The target is DEBR0S4_13102g1_1, from Saccharomycetales.

Target sequence: MEPPTKKVKRRRNNDPSKQLSEEEKKLHHIQSEHRRREQIRSTFDRLVEIVPDLTANEKRSELTVITKTTSYIEKLREQNKRLVDLAQKKGIPMEKSVIKS

Starting nanobody, numbered sequentially along the chain: QVQLVESGGGLVQAGGSLRLSCAASGSIPSVAIMGWYRQAPGKQRELVAAIDSSGNTIYADSVKGRFTISRDNAKNTVYLQMNSLKPGDTAVYYCNLIDFLGPGLPMYWGQGTQVTVSS

In silico complex, binder last:
């Protein structure tokens, strides 16, 4: 009786091959989250270059940058709505992407 | 999909206090920035206060020392305690949620709650 009773761990979630598979799934999840955060950082860096009125100190605060981006987006949306309304009042044809964006 | 419902607005005399609540429901992101914005007639929507998932906060200069933002993560609710209210605080207050890890930084808005401060 050479029980690979340690190998009978197959009845348990302690199977070494299953643990390696579980470790691979965990690694894939971590890498996916890392790629997602890298995309957000890349977008963040671009926003810092585009959004007006950020001081050097403000650029170091993610919370400040994101909230000022929100304010800037809302400003642009309001301006676009006013321009669309004006163009429609004057009968100027506009592309649907401009109207819907 | 995230839904935001504001409550707690109303009419109050100058010097008074109100507490706004914003309950988030639906697919709540694990890393969210929540905040309050306000818009008075004829003005652009402006930031009032924001809070991140770690509890860091920012405030507009016009409300510092008078307003306090807080959150209850168990209830997915953010609060704005507004003290020493002035007529200039009269506005529609909007709750906002930003999915910090979402593609394109998805942003969600509530319908707004009116705050009117009488002199």
């Amino acid at each position: 009786m050479e029980p690979p009773t340690k190998k009978v761990k197959r009845r348990r979630n302690n199977d070494p091959s299953k643990q390696l598979s579980e470790e691979e799934k965990k690694l894939h999840h971590i890498q996916s989250e890392h790629r997602r955060r890298e995309q957000i950082r890349s977008t963040f860096d671009r926003l810092v270059e585009i959004v007006p009125d950020l001081t050097a100190n403000e650029k170091r605060s993610e919370l400040t940058v994101i909230t000022k981006t929100t304010s800037y987006i809302e400003k642009l949306r309001e301006q676009n709505k006013r321009l669309v309304d004006l163009a429609q009042k004057k009968g100027i044809p506009m592309e649907k992407s401009v109207i819907k964006s | 999909q995230v839904q935001l419902v504001e409550s707690g607005g109303g009419l109050v005399q100058a010097g008074g206090s109100l507490r706004l609540s914003c309950a988030a429901s639906g697919s709540i992101p694990s890393v969210a920035i929540m905040g309050w914005y306000r818009q008075a007639p004829g003005k652009q929507r402006e930031l009032v206060a924001a809070i991140d998932s770690s509890g860091n906060t920012i405030y507009a200069d016009s409300v510092k020392g008078r307003f306090t933002i807080s959150r209850d993560n168990a209830k997915n609710t953010v609060y704005l305690q507004m003290n020493s209210l002035k007529p200039g605080d009269t506005a529609v207050y909007y709750c906002n949620l930003i999915d910090f890890l979402g593609p394109g930084l998805p942003m969600y808005w509530g319908q707004g709650t009116q705050v009117t401060v009488s002199s």

However plausible they look, all the structures and binding effects here are computed, not measured.

## Round 1: T57M

We begin in the binder's CDR2, where T57 just grazes the target's L63. Computed against the starting design, our first reference, T57M comes out flat for binding. Methionine only grazes L63 too, so its extra length apparently finds little to cover. We keep threonine.

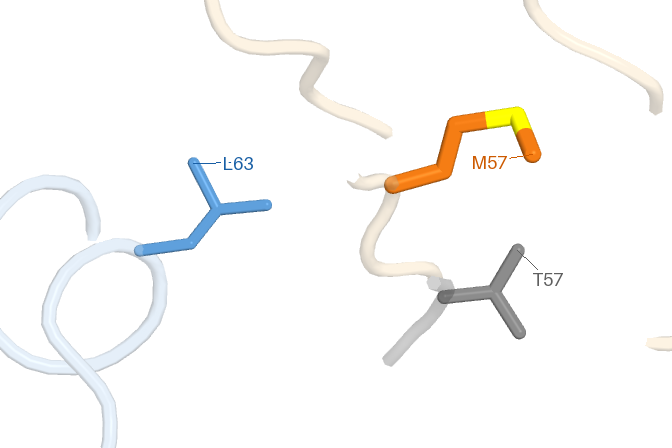
T57M beside the target's L63, with the old side chain gray, the new one orange and target residues blue. Dashes in these pictures mark polar contacts in a single prediction; some don't hold up in repeat predictions, and the text doesn't count them.

## Round 2: N56Y

Next door, the binder's N56 also brushes the target's L63. Under N56Y, the interface is predicted to become weaker. The variant has no reliable pose, so we can only guess that the ring is too bulky for this loop. Asparagine stays.

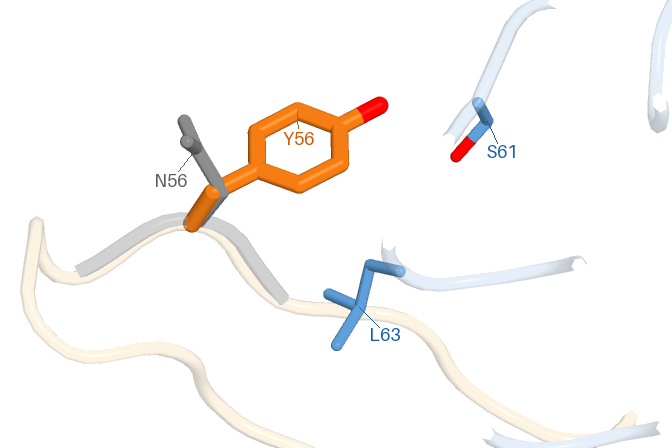
N56Y laid onto the earlier design's pose, near the target's S61 and L63.

## Round 3: D52A

D52 is another CDR2 residue in light contact with the target's L63. Compared with the reference, the binder carrying D52A shows a predicted loss of affinity. Its placement is uncertain, and so faint a contact hardly explains the loss. Perhaps aspartate helps shape the loop. We keep it.

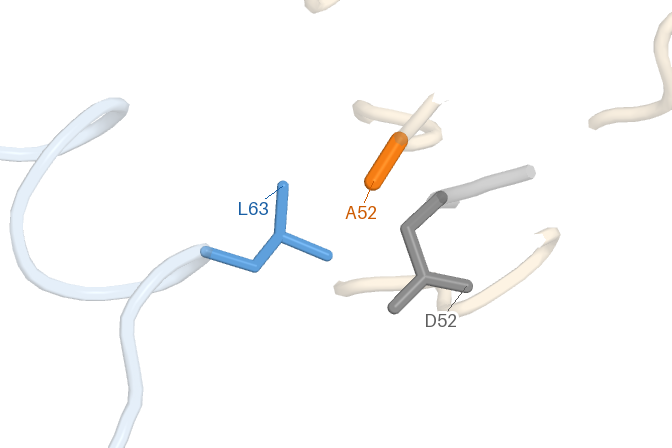
D52A next to the target's L63.

## Round 4: F100I

Now to CDR3, where F100 rests against the target's I40 and I66. The F100I variant, modelled in complex with the target, seems a stronger binder. Yet isoleucine only lightly touches the target's I40 and T43, while the binder's V31 gains a contact with the target's R36. A smaller hydrophobic side chain may let the loops settle more comfortably. This becomes the reference.

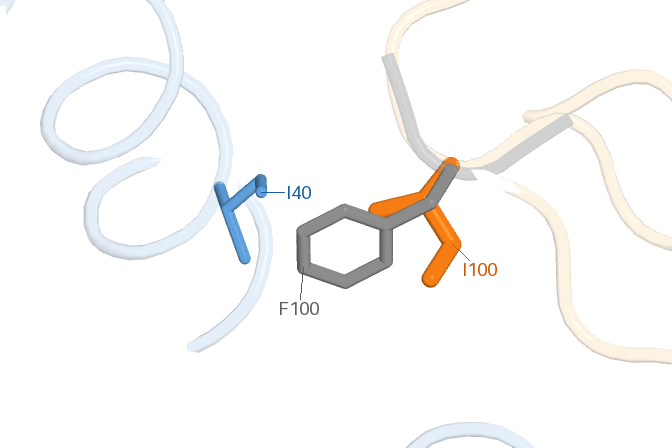
F100I near the target's I40, with the old binder laid onto the new pose.

## Round 5: L101E

The neighboring L101 lies against the target's R36, Q39 and I40. If the binder takes on L101E, its predicted engagement is impaired. You might expect glutamate to pair with R36, but no dependable pose emerges. Losing nonpolar surface against I40 may be the cost. Leucine stays.

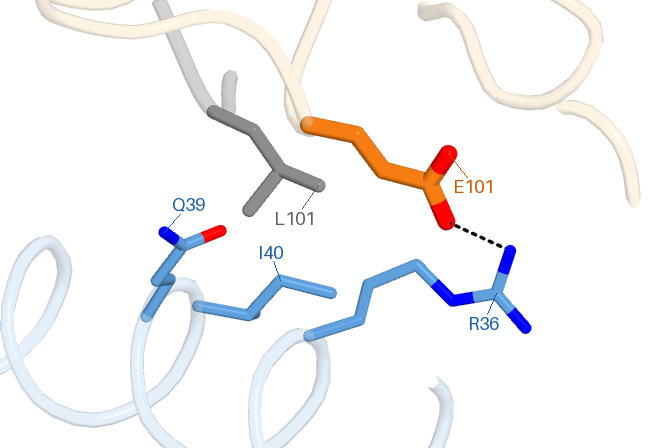
L101E with the target's R36, Q39 and I40.

## Round 6: I100E

Back to the binder's I100, with its light touch on the target's I40 and T43. Computed against the reference, I100E is strongly negative for binding. We have no trustworthy pose, but a carboxylate would plausibly suffer on this largely nonpolar surface, with the target's acidic E62 nearby. We keep isoleucine.

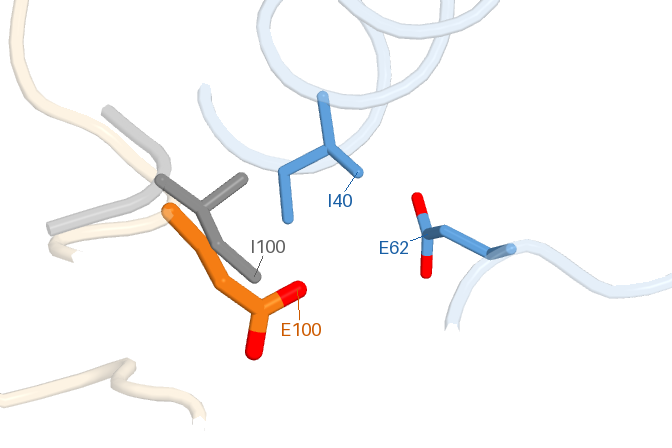
I100E laid onto the earlier design's pose, with the target's I40 and E62.

## Round 7: M107E

Further along CDR3, M107 sits on the target's T70 and I73. Under M107E, the modelled interface becomes much weaker. Again the binder cannot be placed with confidence. Methionine offers a flexible, greasy surface, and burying a charge in its place is probably expensive. Methionine remains.

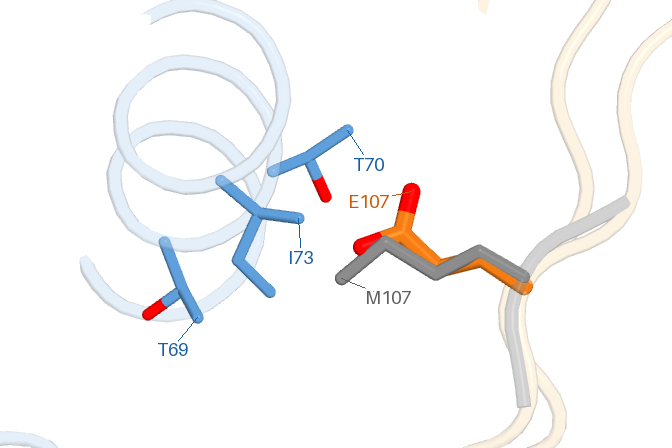
M107E laid onto the earlier design's pose, by the target's T69, T70 and I73.

## Round 8: I58Q

In CDR2, I58 leans on the target's L63 and T67. Relative to the reference, the binder carrying I58Q shows a predicted gain in affinity. Glutamine keeps both contacts and adds a hydrogen bond to T67. Elsewhere, the binder's L105 picks up the target's I66, while the binder's Y37 loses a hydrogen bond to the backbone of T67.

Glutamine likely suits this mixed surface because its stem can pack while its amide meets a polar partner. We carry I58Q forward.

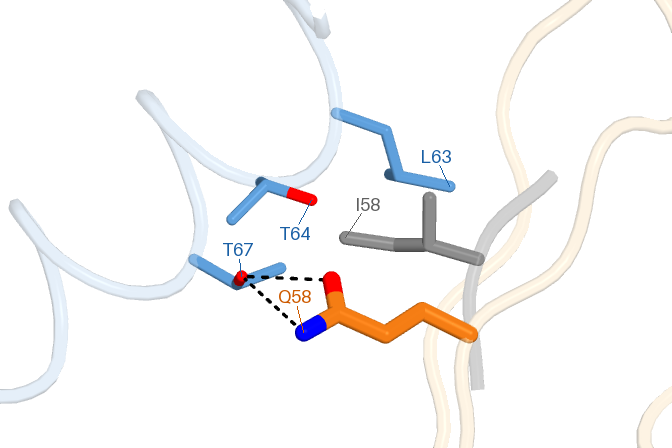
I58Q with the target's L63, T64 and T67.

## Round 9: I33F+P103Q+L105V

Here three changes arrive together. In CDR1, I33 contacts the target's L63 and I66. In CDR3, P103 has no lasting contact, and L105 lies on the target's L47 and I66. Modelled with the target, I33F+P103Q+L105V appears to bind more strongly.

F33 keeps L63 and I66 and extends to the target's F44 and E62. Q103 finds no steady partner, V105 merely brushes the target's T43, and the binder's I100 now settles against T43 and F44. The broad ring is a tempting explanation, but this round cannot separate the changes. All three enter the reference.

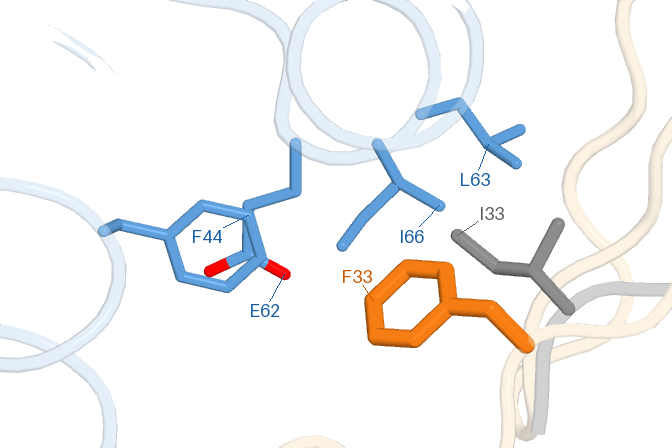
I33F among the target's F44, E62, L63 and I66.

## Round 10: I98L+I100W+M107A

These are all in CDR3, where I98 touches the target's I66, I100 its T43 and F44, and M107 its T70. If the binder takes on I98L+I100W+M107A, its engagement is expected to be severely impaired. No convincing pose is found. Reshaping, enlarging and trimming three contact residues at once may spoil the fit, though we cannot single one out. None is kept.

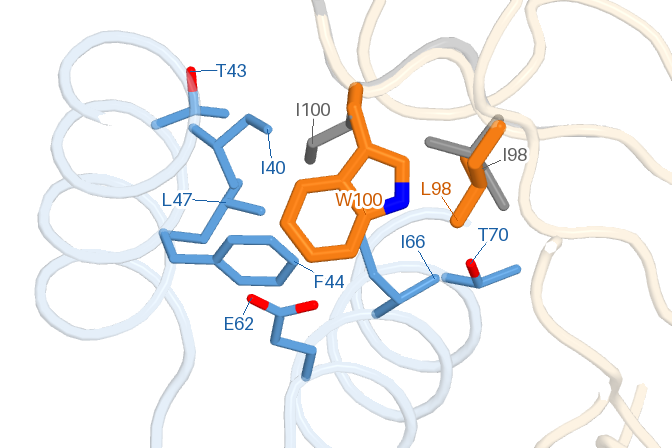
I100W and I98L laid onto the earlier design's pose, with target residues including F44, L47 and I66.

## Round 11: I100W+L101R+G104D

In the reference, I100 meets the target's T43 and F44, L101 covers its R36, Q39 and I40, and G104 makes no steady contact. The computed outcome for I100W+L101R+G104D is strongly negative for binding.

Tryptophan reaches the target's I40, F44, L47, E62 and I66, and hydrogen-bonds to E62. But R101 retains only I40, D104 has no stable partner, and the binder's F33 loses F44. The tryptophan may be crowding F33 out, so a well-connected residue need not mean a better interface. The reference stands.

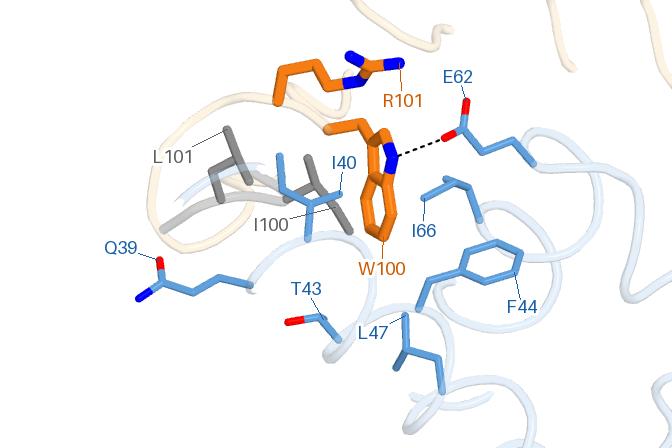
I100W and L101R, with target residues including I40, F44, E62 and I66.

## Round 12: L101R

Now L101R alone, replacing the leucine that covers the target's R36, Q39 and I40. Under this change, the predicted interface becomes neither stronger nor weaker. Arginine packs against R36 and I40, despite bringing its positive charge close to that of R36. Its long stem may stand in for leucine in a way that the shorter glutamate cannot. We stay with leucine.

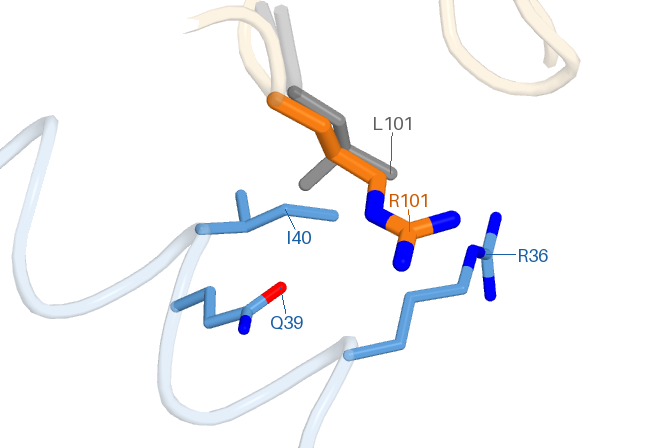
L101R beside the target's R36, Q39 and I40.

## Round 13: I100W

Next, I100W alone, where isoleucine rests on the target's T43 and F44. Compared with the reference, this binder shows a large predicted loss of affinity, and its pose is unresolved. So tryptophan by itself could account for the setbacks in rounds 10 and 11. Since isoleucine also outdoes phenylalanine here, space is probably limited. Isoleucine stays.

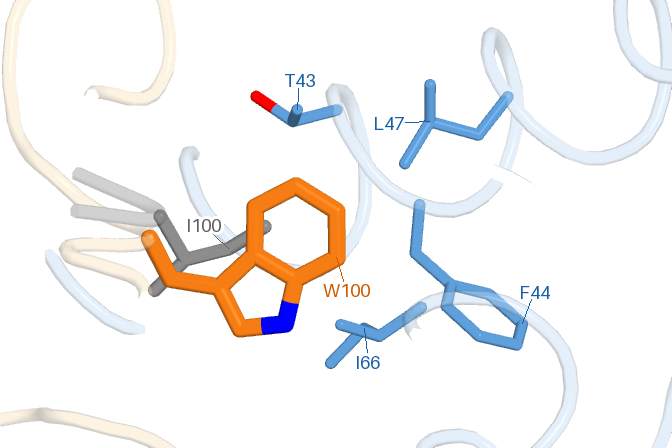
I100W with the target's T43, F44, L47 and I66.

## Round 14: V105L

V105L restores the original CDR3 residue, replacing a valine that skims the target's T43. Modelled in the complex, the variant seems no different as a binder. Leucine reaches the target's L47, while the binder's I100 trades T43 for I40 and I66. Either aliphatic residue appears to serve, suggesting that L105V contributes little to round 9. We keep valine.

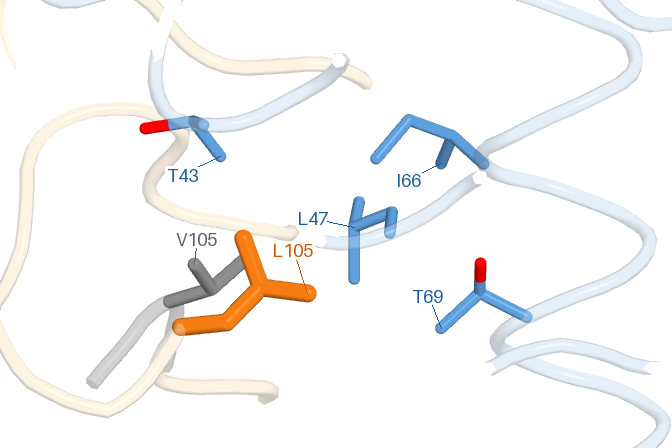
V105L near the target's T43, L47, I66 and T69.

## Round 15: T57M

We revisit T57, still grazing the target's L63, in the current reference. If this binder takes on T57M, its predicted engagement is preserved. Methionine again makes only glancing contact. A hydrogen bond appears between the binder's framework Q39 and the target's E78, without evident benefit. Threonine stays.

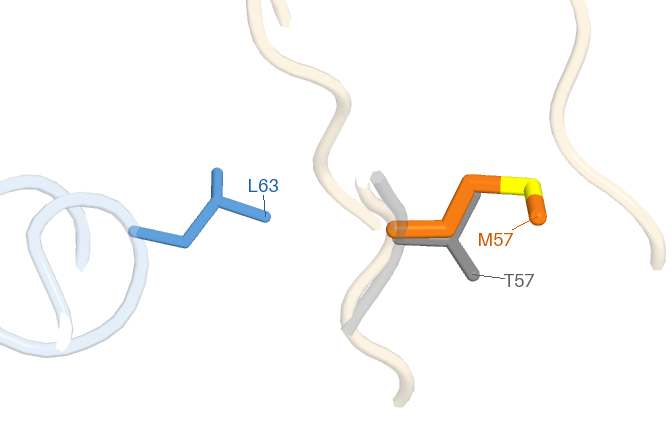
T57M alongside the target's L63.

## Round 16: F33I

F33I returns CDR1 to isoleucine, removing the ring that spans the target's F44, E62, L63 and I66. Computed against the reference, it is negative for binding. Isoleucine holds L63 and I66 but misses F44 and E62, and the bond from the binder's Q39 to the target's E78 reappears without making up the difference. This isolates a benefit of phenylalanine, probably its wider reach. We keep F33.

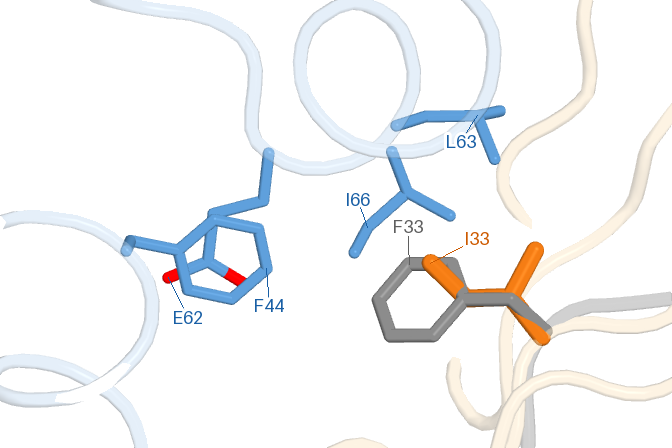
F33I with the target's F44, E62, L63 and I66.

## What the predictions favor

The best design is the one from round 9, carrying I33F+I58Q+F100I+P103Q+L105V. It is predicted to bind far better than the start, with moderate confidence in the modelled interface.

Final sequence: QVQLVESGGGLVQAGGSLRLSCAASGSIPSVAFMGWYRQAPGKQRELVAAIDSSGNTQYADSVKGRFTISRDNAKNTVYLQMNSLKPGDTAVYYCNLIDILGQGVPMYWGQGTQVTVSS

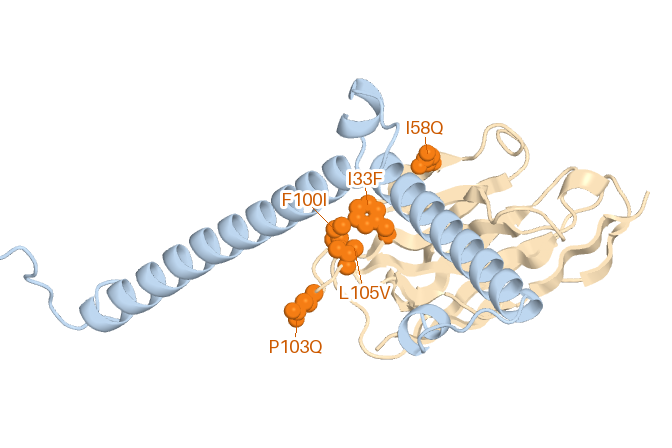
The whole final complex, with the target pale blue, the binder pale orange and side chains that differ from the start as orange spheres.

The predictions favor well-fitted, mostly hydrophobic coverage of the target's helices. On the binder, that means an aromatic ring at 33 reaching the target's F44 and I66, a compact isoleucine at 100 against T43 and F44, and leucine at 101 over R36, Q39 and I40, with arginine tolerated. Methionine at 107 covers the target's T70, and glutamine at 58 combines packing on L63 with a hydrogen bond to T67.

The binder's I98 and its framework Y37, L47 and W109 complete the surface, with W109 hydrogen-bonding to the target's E74, though none is tested alone. Binder positions 57 and 105 accept the alternatives tried, while D52 and N56 seem worth keeping despite their modest contacts. The predictions argue against glutamate at 100, 101 or 107, and against tryptophan at 100, however much of the target it seems to touch.